# Shaping a nanobody against mitochondrial elongation factor Ts

The starting design is a 120-residue nanobody that sets all three CDR loops against mitochondrial elongation factor Ts from Dictyostelium discoideum. The structures and binding effects described here may be plausible, but all are computed rather than measured.

Target sequence: PTELVVQLRKKTQSPVQECKKALQASNNDMDGAIKWLLEKGKATAEKLKSRVSAEGIISVLVDSGSGKAVILEMNSETDFVSRGDIFRNLARDISKATLSNPISGGKLAENGILELDPTQVENIYPIKINITNEDGVAEEMTIKDSIVRIVSKLRENIVIRRASFIQPLNNNNNNSKSYISSYAHDSTSEKKDVGRLGSIVQFEYQGDCNNMNSLKEFANQLAIHIVSNSPSVVTVNDIPSSVLEECKNNNKNPESLYDDMVLYEQSYMYSPDHSVKQYLEILSEKLGIKNLSVKTFRRYAIGETAERV

Starting design: QLQLVESGGGLVQAGGSMRLSCAASGTFSEYAMGWHRQAPGKQRELVARIMSGSTDYDDSVKGRFTISRDNTKNTVYLQMNSLKVEDTAVYYCAAGEYFGYDSGWEYDYWGQGTQVTVSS

In silico complex, binder last:
Amino acid sequence: PTELVVQLRKKTQSPVQECKKALQASNNDMDGAIKWLLEKGKATAEKLKSRVSAEGIISVLVDSGSGKAVILEMNSETDFVSRGDIFRNLARDISKATLSNPISGGKLAENGILELDPTQVENIYPIKINITNEDGVAEEMTIKDSIVRIVSKLRENIVIRRASFIQPLNNNNNNSKSYISSYAHDSTSEKKDVGRLGSIVQFEYQGDCNNMNSLKEFANQLAIHIVSNSPSVVTVNDIPSSVLEECKNNNKNPESLYDDMVLYEQSYMYSPDHSVKQYLEILSEKLGIKNLSVKTFRRYAIGETAERV
Amino acid sequence: QLQLVESGGGLVQAGGSMRLSCAASGTFSEYAMGWHRQAPGKQRELVARIMSGSTDYDDSVKGRFTISRDNTKNTVYLQMNSLKVEDTAVYYCAAGEYFGYDSGWEYDYWGQGTQVTVSS
């Protein structure tokens, strides 16, 4: 009946005609109809998976209580979809699920960030996904199944391209303290949590900060600096040896890489007379803390990985 | 069943402005909404589309036309500025459940259209 179609559509965000078919196929059993739509969506998603998905968004999320953060790239075929609320809310929900669940596996990068395989992200279960945009009841499903359901509505290939995870500091004995900031550029939300560019940054220091608001302000500004200036490593010593060898083989001075690649050597956007390294030292003294440093960071921009099927 | 009624069309001189309205009989927040136009002897073409959080425009109207919506009034608007003679067409409001990019738009609901005539 019409009432069941309305309920199913509200619950699944599926087109009216597909809801009708699902209920007919399931003898008006709501749970059966939901499963029918999921299986149909899987077939649609499989059909679309070879399409190029070069548009998208970057989602950033920090859980200050646990000292964790995630940065995630999710792609769509068009920017019309990637700017839309359905797509962006899915990315937010995936990011929340990633932080709320144990992450086993992944590859620890040299800078201490855990690089997540997209399939590890997709198979996280359970998550609660709000498929409707106002009063829908959240349903538990895997991230993979939630993507399938949204693909059914959006009719575009949607992929998780990559994700990186900052873990809590594992250093009780040094009495080190941590702060994590994030920034998403072109965000429409007050939280600045999704955009076309993004960064997450983990700071480490010792001692009692005499002005946490100033530290937080700087941390947020450095996340913006990282988006704008595109560093790839924190210090000169972090430059991969292969990059240095290539530079020498092309008869270039390795120091030509510093402003482009090395965060600490870049002119600080909010105090251009200082390098980022110099500003960290100044701020450390001003705040009454010791060894304020960037432990790790990650920057994502839509399309920079450029890998296509 | 969603019903769509366009208004605001008429005669305007080149360089002028006009605002079209499309009133919907019910909530459309779950639909993609669009404006299409059909000039005499030509196929109907997409002009602009909108969904929650996102808009998109045909290249021929970017920078001149703005689509917007008011969910409290169940109304979609098309603000048309810097009008050209080639913008002359019947303009149709449409609503659909498919959002992706595709040259074959399939909208579930269409209005009856409103004539826009741009004189030189």

Numbering is sequential along each chain, with no antibody scheme. In CDR2, binder Arg49, Met51, Ser54 and Asp56 gather around target Phe80, while binder Ser52 hydrogen-bonds to target Asp85. Glu30 in CDR1 and Glu97 in CDR3 form salt bridges with target Arg9. Binder Tyr98 lies against target Pro15 and Arg155, and binder Phe99 against target Lys153 and Leu154.

## Around target Phe80 and Arg155

Trial 1 changes binder serine 54 to threonine and tryptophan 105 to tyrosine. The binder is predicted to hold the target far more loosely than the running best, here the starting design. Ser54 originally hydrogen-bonds to the backbone of target Phe80 and rests against Phe80 and Arg83, while binder Trp105 has no steady partner. The variant cannot be placed reliably, so crowding by threonine's extra methyl group is only a guess. Neither edit is kept.

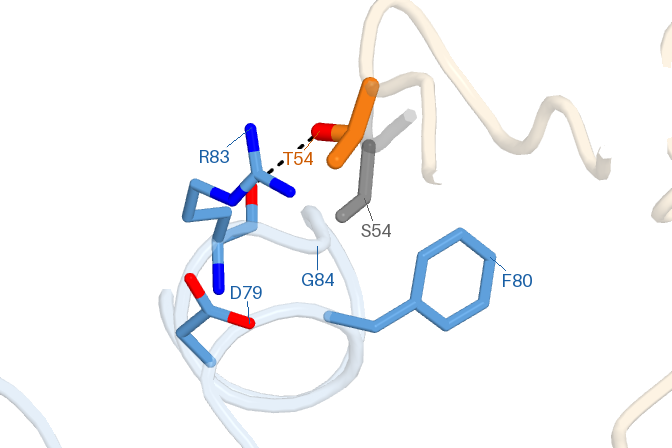
Serine 54 to threonine, with the old side chain gray, the new one orange, and target Asp79, Phe80, Arg83 and Gly84 blue. Dashes in these pictures mark polar contacts in a single prediction; a bond that most other predictions lack is treated as absent in the text.

Trial 2 changes binder alanine 32 to valine and tryptophan 105 to tyrosine. The binder is expected to bind much as before. The larger Val32 reaches target Phe80, while neither ring at binder position 105 finds a lasting contact. Tolerance of Tyr105 here suggests that Thr54 causes the loss in trial 1. The starting design stays.

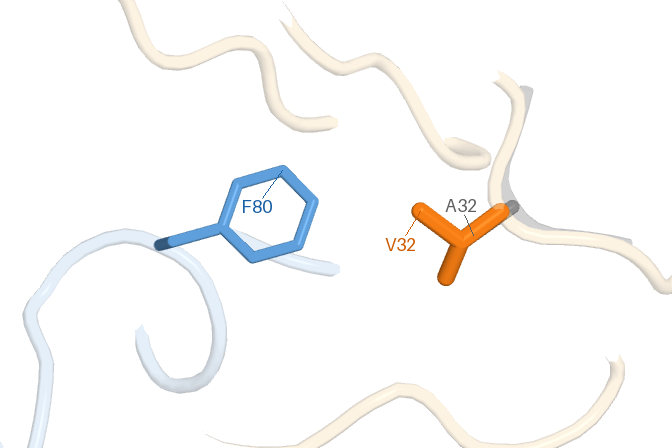
Alanine 32 to valine, with target Phe80.

Trial 3 changes binder tyrosine 98 to tryptophan and tryptophan 105 to tyrosine. With both in place, predicted binding is looser. Trp98 still meets target Pro15 and Arg155 and adds Glu18, but the hydrogen bond to Arg155 disappears. Binder Tyr105 now leans on that arginine. The extra packing may not make up for losing the hydroxyl of Tyr98, though the edits are not separated. Both are dropped.

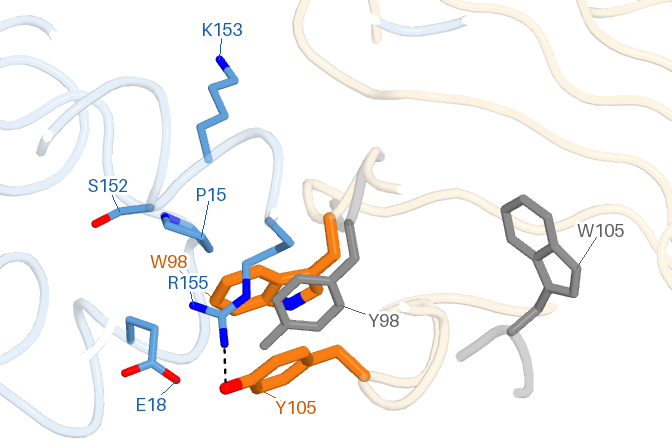
Tyrosine 98 to tryptophan and tryptophan 105 to tyrosine, with target Pro15, Glu18, Lys153 and Arg155.

Trial 4 changes binder methionine 51 to phenylalanine, phenylalanine 99 to leucine and tryptophan 105 to tyrosine. The binder is predicted to hold on more tightly than the running best, and it takes over that role. Where Met51 meets target Phe80 and Val81, Phe51 spans target Phe80 and Leu154. Binder Leu99 gives up target Lys153 and Leu154 and only grazes Arg155, while binder Tyr105 has no steady contact.

The whole binder also shifts. Its Arg49 leaves target Phe80, and its Ser52 trades contacts with the target Asp85 side chain for further backbone hydrogen bonds at Asp85 and Ile86, plus packing against Ile86. An aromatic ring plausibly suits this hydrophobic patch, but credit belongs to the edits together.

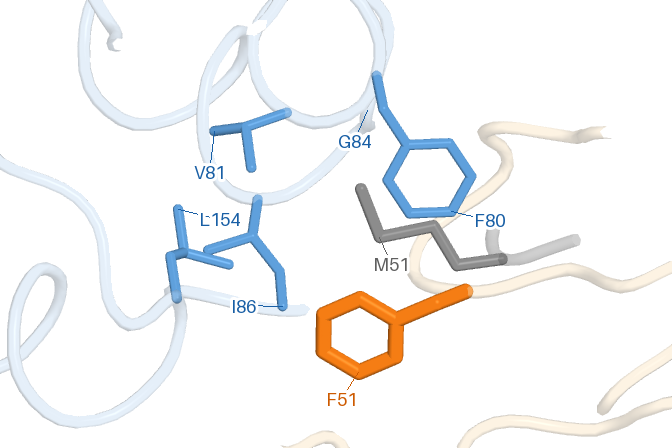
Methionine 51 to phenylalanine, with target Phe80, Val81, Ile86 and Leu154.

## CDR3 and the hydrophobic patch

Trial 5 changes binder aspartate 102 to serine. The binder is expected to bind more loosely, so the edit is discarded. Neither side chain steadily touches the target, leaving no direct explanation. Elsewhere, binder Glu30 swaps target Arg9 for Lys153 and approaches the like-charged Glu134. Binder Phe51 loses target Leu154, and binder Ser54 loses a hydrogen bond to target Arg83, so the effect may be indirect.

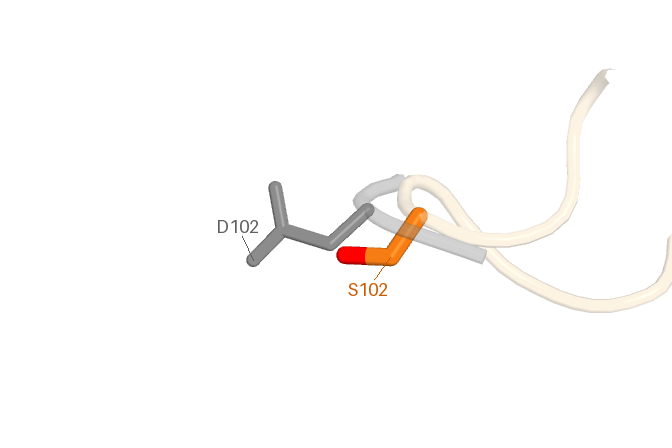
Aspartate 102 to serine, with no target residue near enough to draw.

Trial 6 changes binder leucine 99 to glutamate. With this edit in place, predicted binding is about the same. A glancing contact with target Arg155 becomes a salt bridge. Binder Phe51 also gains target Ile86, and binder Glu97 pairs with target Arg9. Charges must shed water to pair, which may cancel the benefit. Leu99 stays.

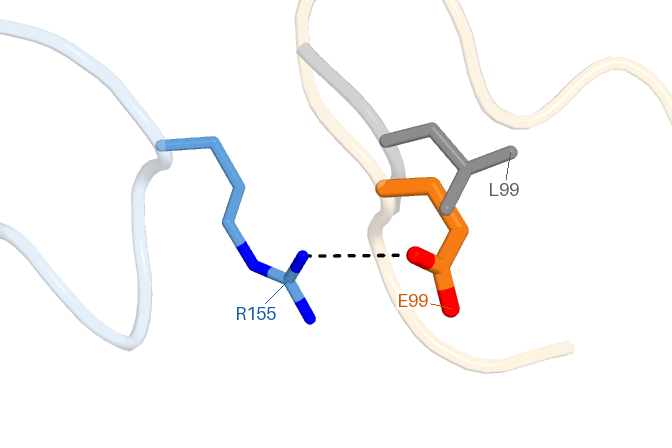
Leucine 99 to glutamate, with target Arg155.

Trial 7 changes binder phenylalanine 51 to tyrosine and leucine 99 to valine. The modelled hold is about as tight as that of the running best. Tyr51 keeps target Phe80 and meets Ile86 in place of Leu154. Binder Val99, like leucine, only brushes target Arg155, and binder Glu30 loses its bridge to target Arg9. The patch seems to accept either ring, but neither edit is carried forward.

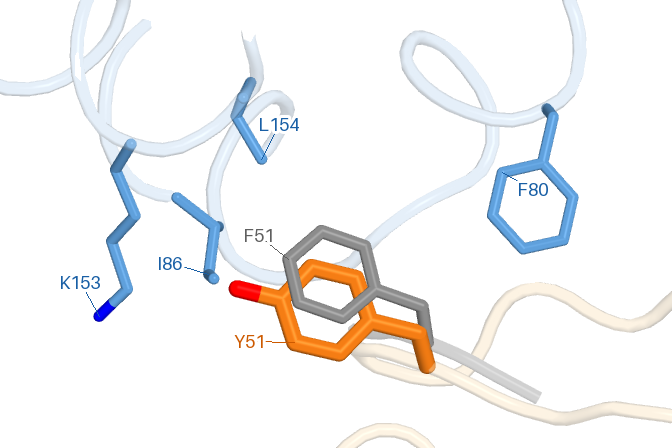
Phenylalanine 51 to tyrosine, with target Phe80, Ile86, Lys153 and Leu154.

Trial 8 changes binder leucine 99 to methionine, aspartate 102 to proline and tyrosine 105 to tryptophan. The binder is expected to bind as before. The longer Met99 lies against target Pro15 and Arg155. Binder Trp105 reaches target Phe80, which the tyrosine does not, and binder Pro102 has no steady partner. Binder Thr27 and Glu30 gain contacts, but Glu30 loses target Arg9 and CDR2 loses contacts with target Arg83. Gains and losses may balance, and the running best stands.

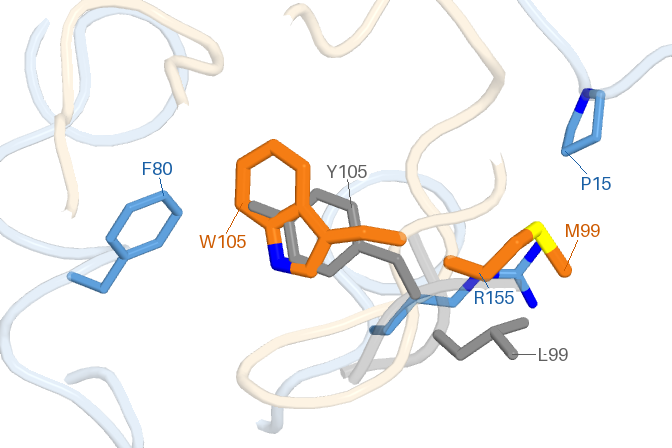
Leucine 99 to methionine and tyrosine 105 to tryptophan, with target Pro15, Phe80 and Arg155.

Trial 9 changes binder alanine 32 to valine, leucine 99 to methionine and tyrosine 105 to tryptophan. Once these are made, predicted binding is slightly tighter, and this becomes the running best. Again Met99 reaches target Pro15 and Trp105 reaches target Phe80, while binder Glu30 trades target Arg9 for Lys153. Binder Val32, like alanine, makes no steady contact. The added nonpolar packing may pay off because, unlike in trial 8, no contacts with target Arg83 are lost.

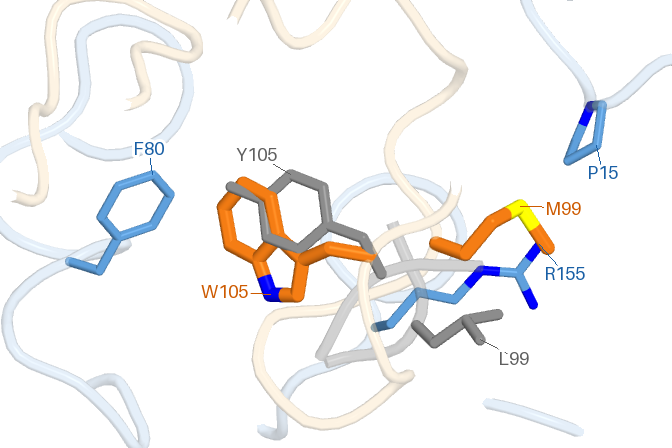
Leucine 99 to methionine and tyrosine 105 to tryptophan, beside target Pro15, Phe80 and Arg155.

## CDR1 and the interface rim

Trial 10 changes binder valine 32 to alanine and aspartate 102 to serine. The binder is predicted to hold on about as tightly as the running best, which stays. Neither position has a steady contact before or after, although binder Ser29 gains a hydrogen bond to target Glu134 and binder Met99 adds target Arg155. Set beside trial 5, this suggests that the cost of Ser102 depends on the surrounding sequence.

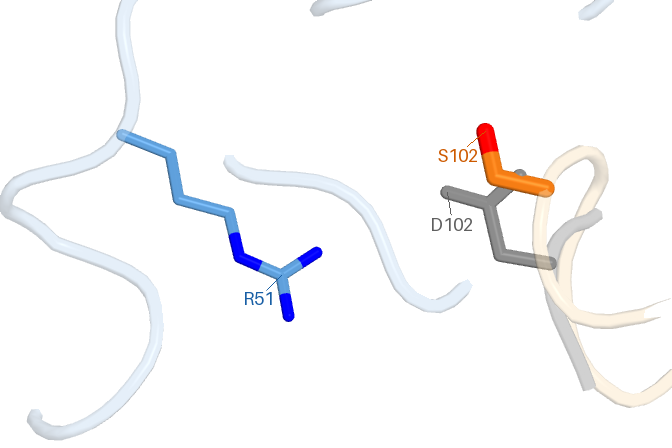
Aspartate 102 to serine, with target Arg51.

Trial 11 changes binder glutamate 30 to aspartate, valine 32 to alanine and aspartate 102 to asparagine. Binding is expected to remain much the same. Glu30 touches target Gln13 and pairs with Lys153. The shorter Asp30 pairs with both target Arg9 and Lys153, meets Pro15 and hydrogen-bonds to the Val16 backbone, but sits near the negative Glu134. Binder Glu97 meanwhile loses target Pro15 and Val16, so contacts seem largely redistributed. Binder Ala32 has no steady partner, and Asn102 just grazes target Thr78. None of the edits is kept.

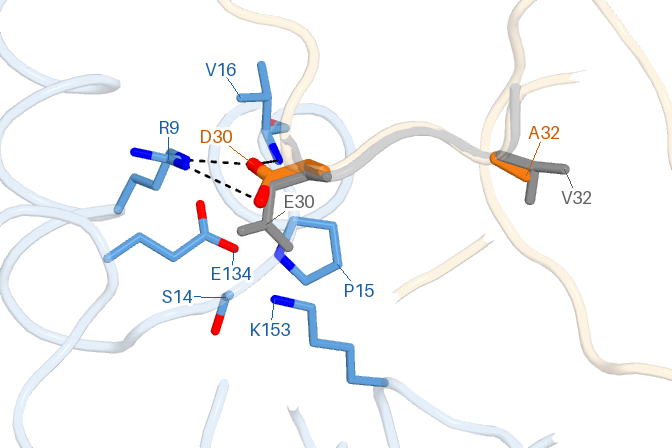
Glutamate 30 to aspartate and valine 32 to alanine, with the old binder laid onto the new pose beside target Arg9, Pro15, Val16, Glu134 and Lys153.

Trial 12 changes binder valine 32 to alanine, phenylalanine 51 to tyrosine and aspartate 102 to asparagine. With these in place, computed binding is about as before. Tyr51 retains target Phe80 and Ile86 but loses Leu154. Binder Ala32 and Asn102 again offer little contact. Binder Glu30 regains target Arg9, perhaps offset by its nearness to target Glu134. The running best is unchanged.

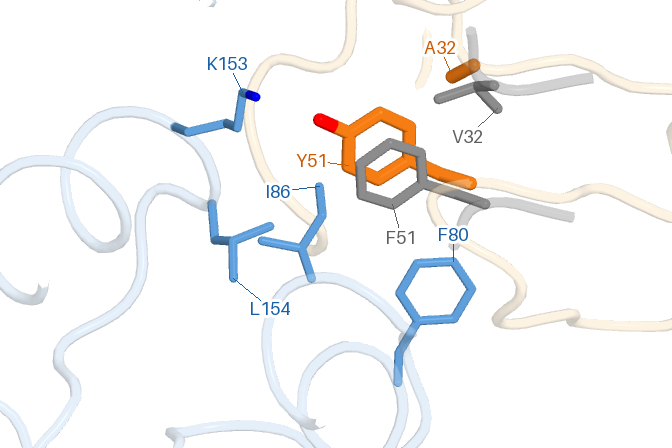
Phenylalanine 51 to tyrosine and valine 32 to alanine, with target Phe80, Ile86, Lys153 and Leu154.

Trial 13 changes binder threonine 27 to isoleucine, phenylalanine 51 to tyrosine and aspartate 102 to asparagine. The predicted hold is slightly tighter than that of the running best, and all three edits are kept. Ile27 brushes target Glu134, where threonine has no steady contact, and binder Tyr51 and Asn102 behave as in trial 12. Only Ile27 and the retained Val32 distinguish the two variants, and their sparse contacts do not explain the gain.

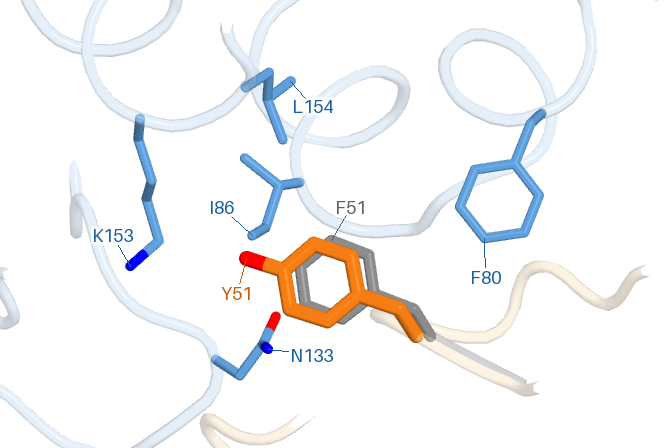
Phenylalanine 51 to tyrosine, with target Phe80, Ile86, Asn133, Lys153 and Leu154.

## Where CDR3 meets target Phe80

Trial 14 changes binder tryptophan 105 to isoleucine. The binder is expected to bind more loosely, so Trp105 stays. Tryptophan rests on target Phe80, whereas isoleucine finds no lasting contact, and binder Glu97 also loses its hydrogen bond to the target Val16 backbone. The broad ring probably supplies useful reach in this design, although earlier designs tolerate tyrosine without that contact.

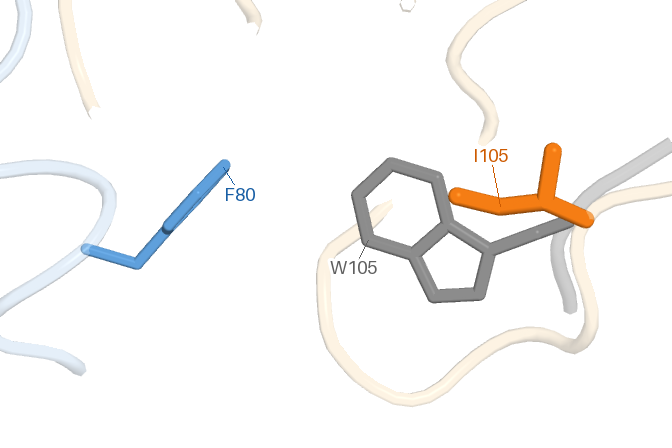
Tryptophan 105 to isoleucine, with target Phe80.

## The whole interface

The overall best is the design from trial 13, predicted to bind far better than the start. It differs at binder Ile27, Val32, Tyr51, Met99 and Asn102.

Final design: QLQLVESGGGLVQAGGSMRLSCAASGIFSEYVMGWHRQAPGKQRELVARIYSGSTDYDDSVKGRFTISRDNTKNTVYLQMNSLKVEDTAVYYCAAGEYMGYNSGWEYDYWGQGTQVTVSS

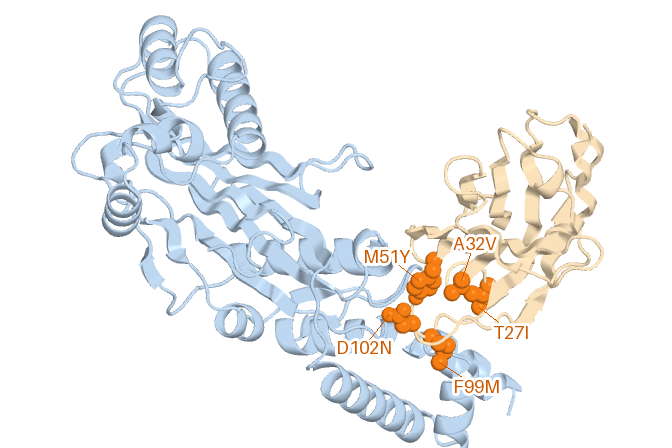
The final complex, with the target pale blue, the binder pale orange and side chains that differ from the start as orange spheres.

The predictions favor a binder that surrounds target Phe80 with aromatic rings, here Tyr51, Tyr98, Tyr101 and Trp105, with phenylalanine also acceptable at 51. Binder Tyr98 now lies on target Phe80 and Leu154, so its early hydrogen bond is not a fixed requirement. Small polar residues at binder positions 52, 54 and 55 supply hydrogen bonds along target residues 80 to 86. Acidic side chains at binder positions 30 and 97 pair with target Lys153 and Arg9, while binder position 99 accepts varied chemistry.

The predictions disfavor isoleucine at binder position 105 and, less certainly because they come paired with another edit, threonine at 54 and tryptophan at 98. They also call for care with serine at 102, which can weaken modelled binding without any steady contact with the target.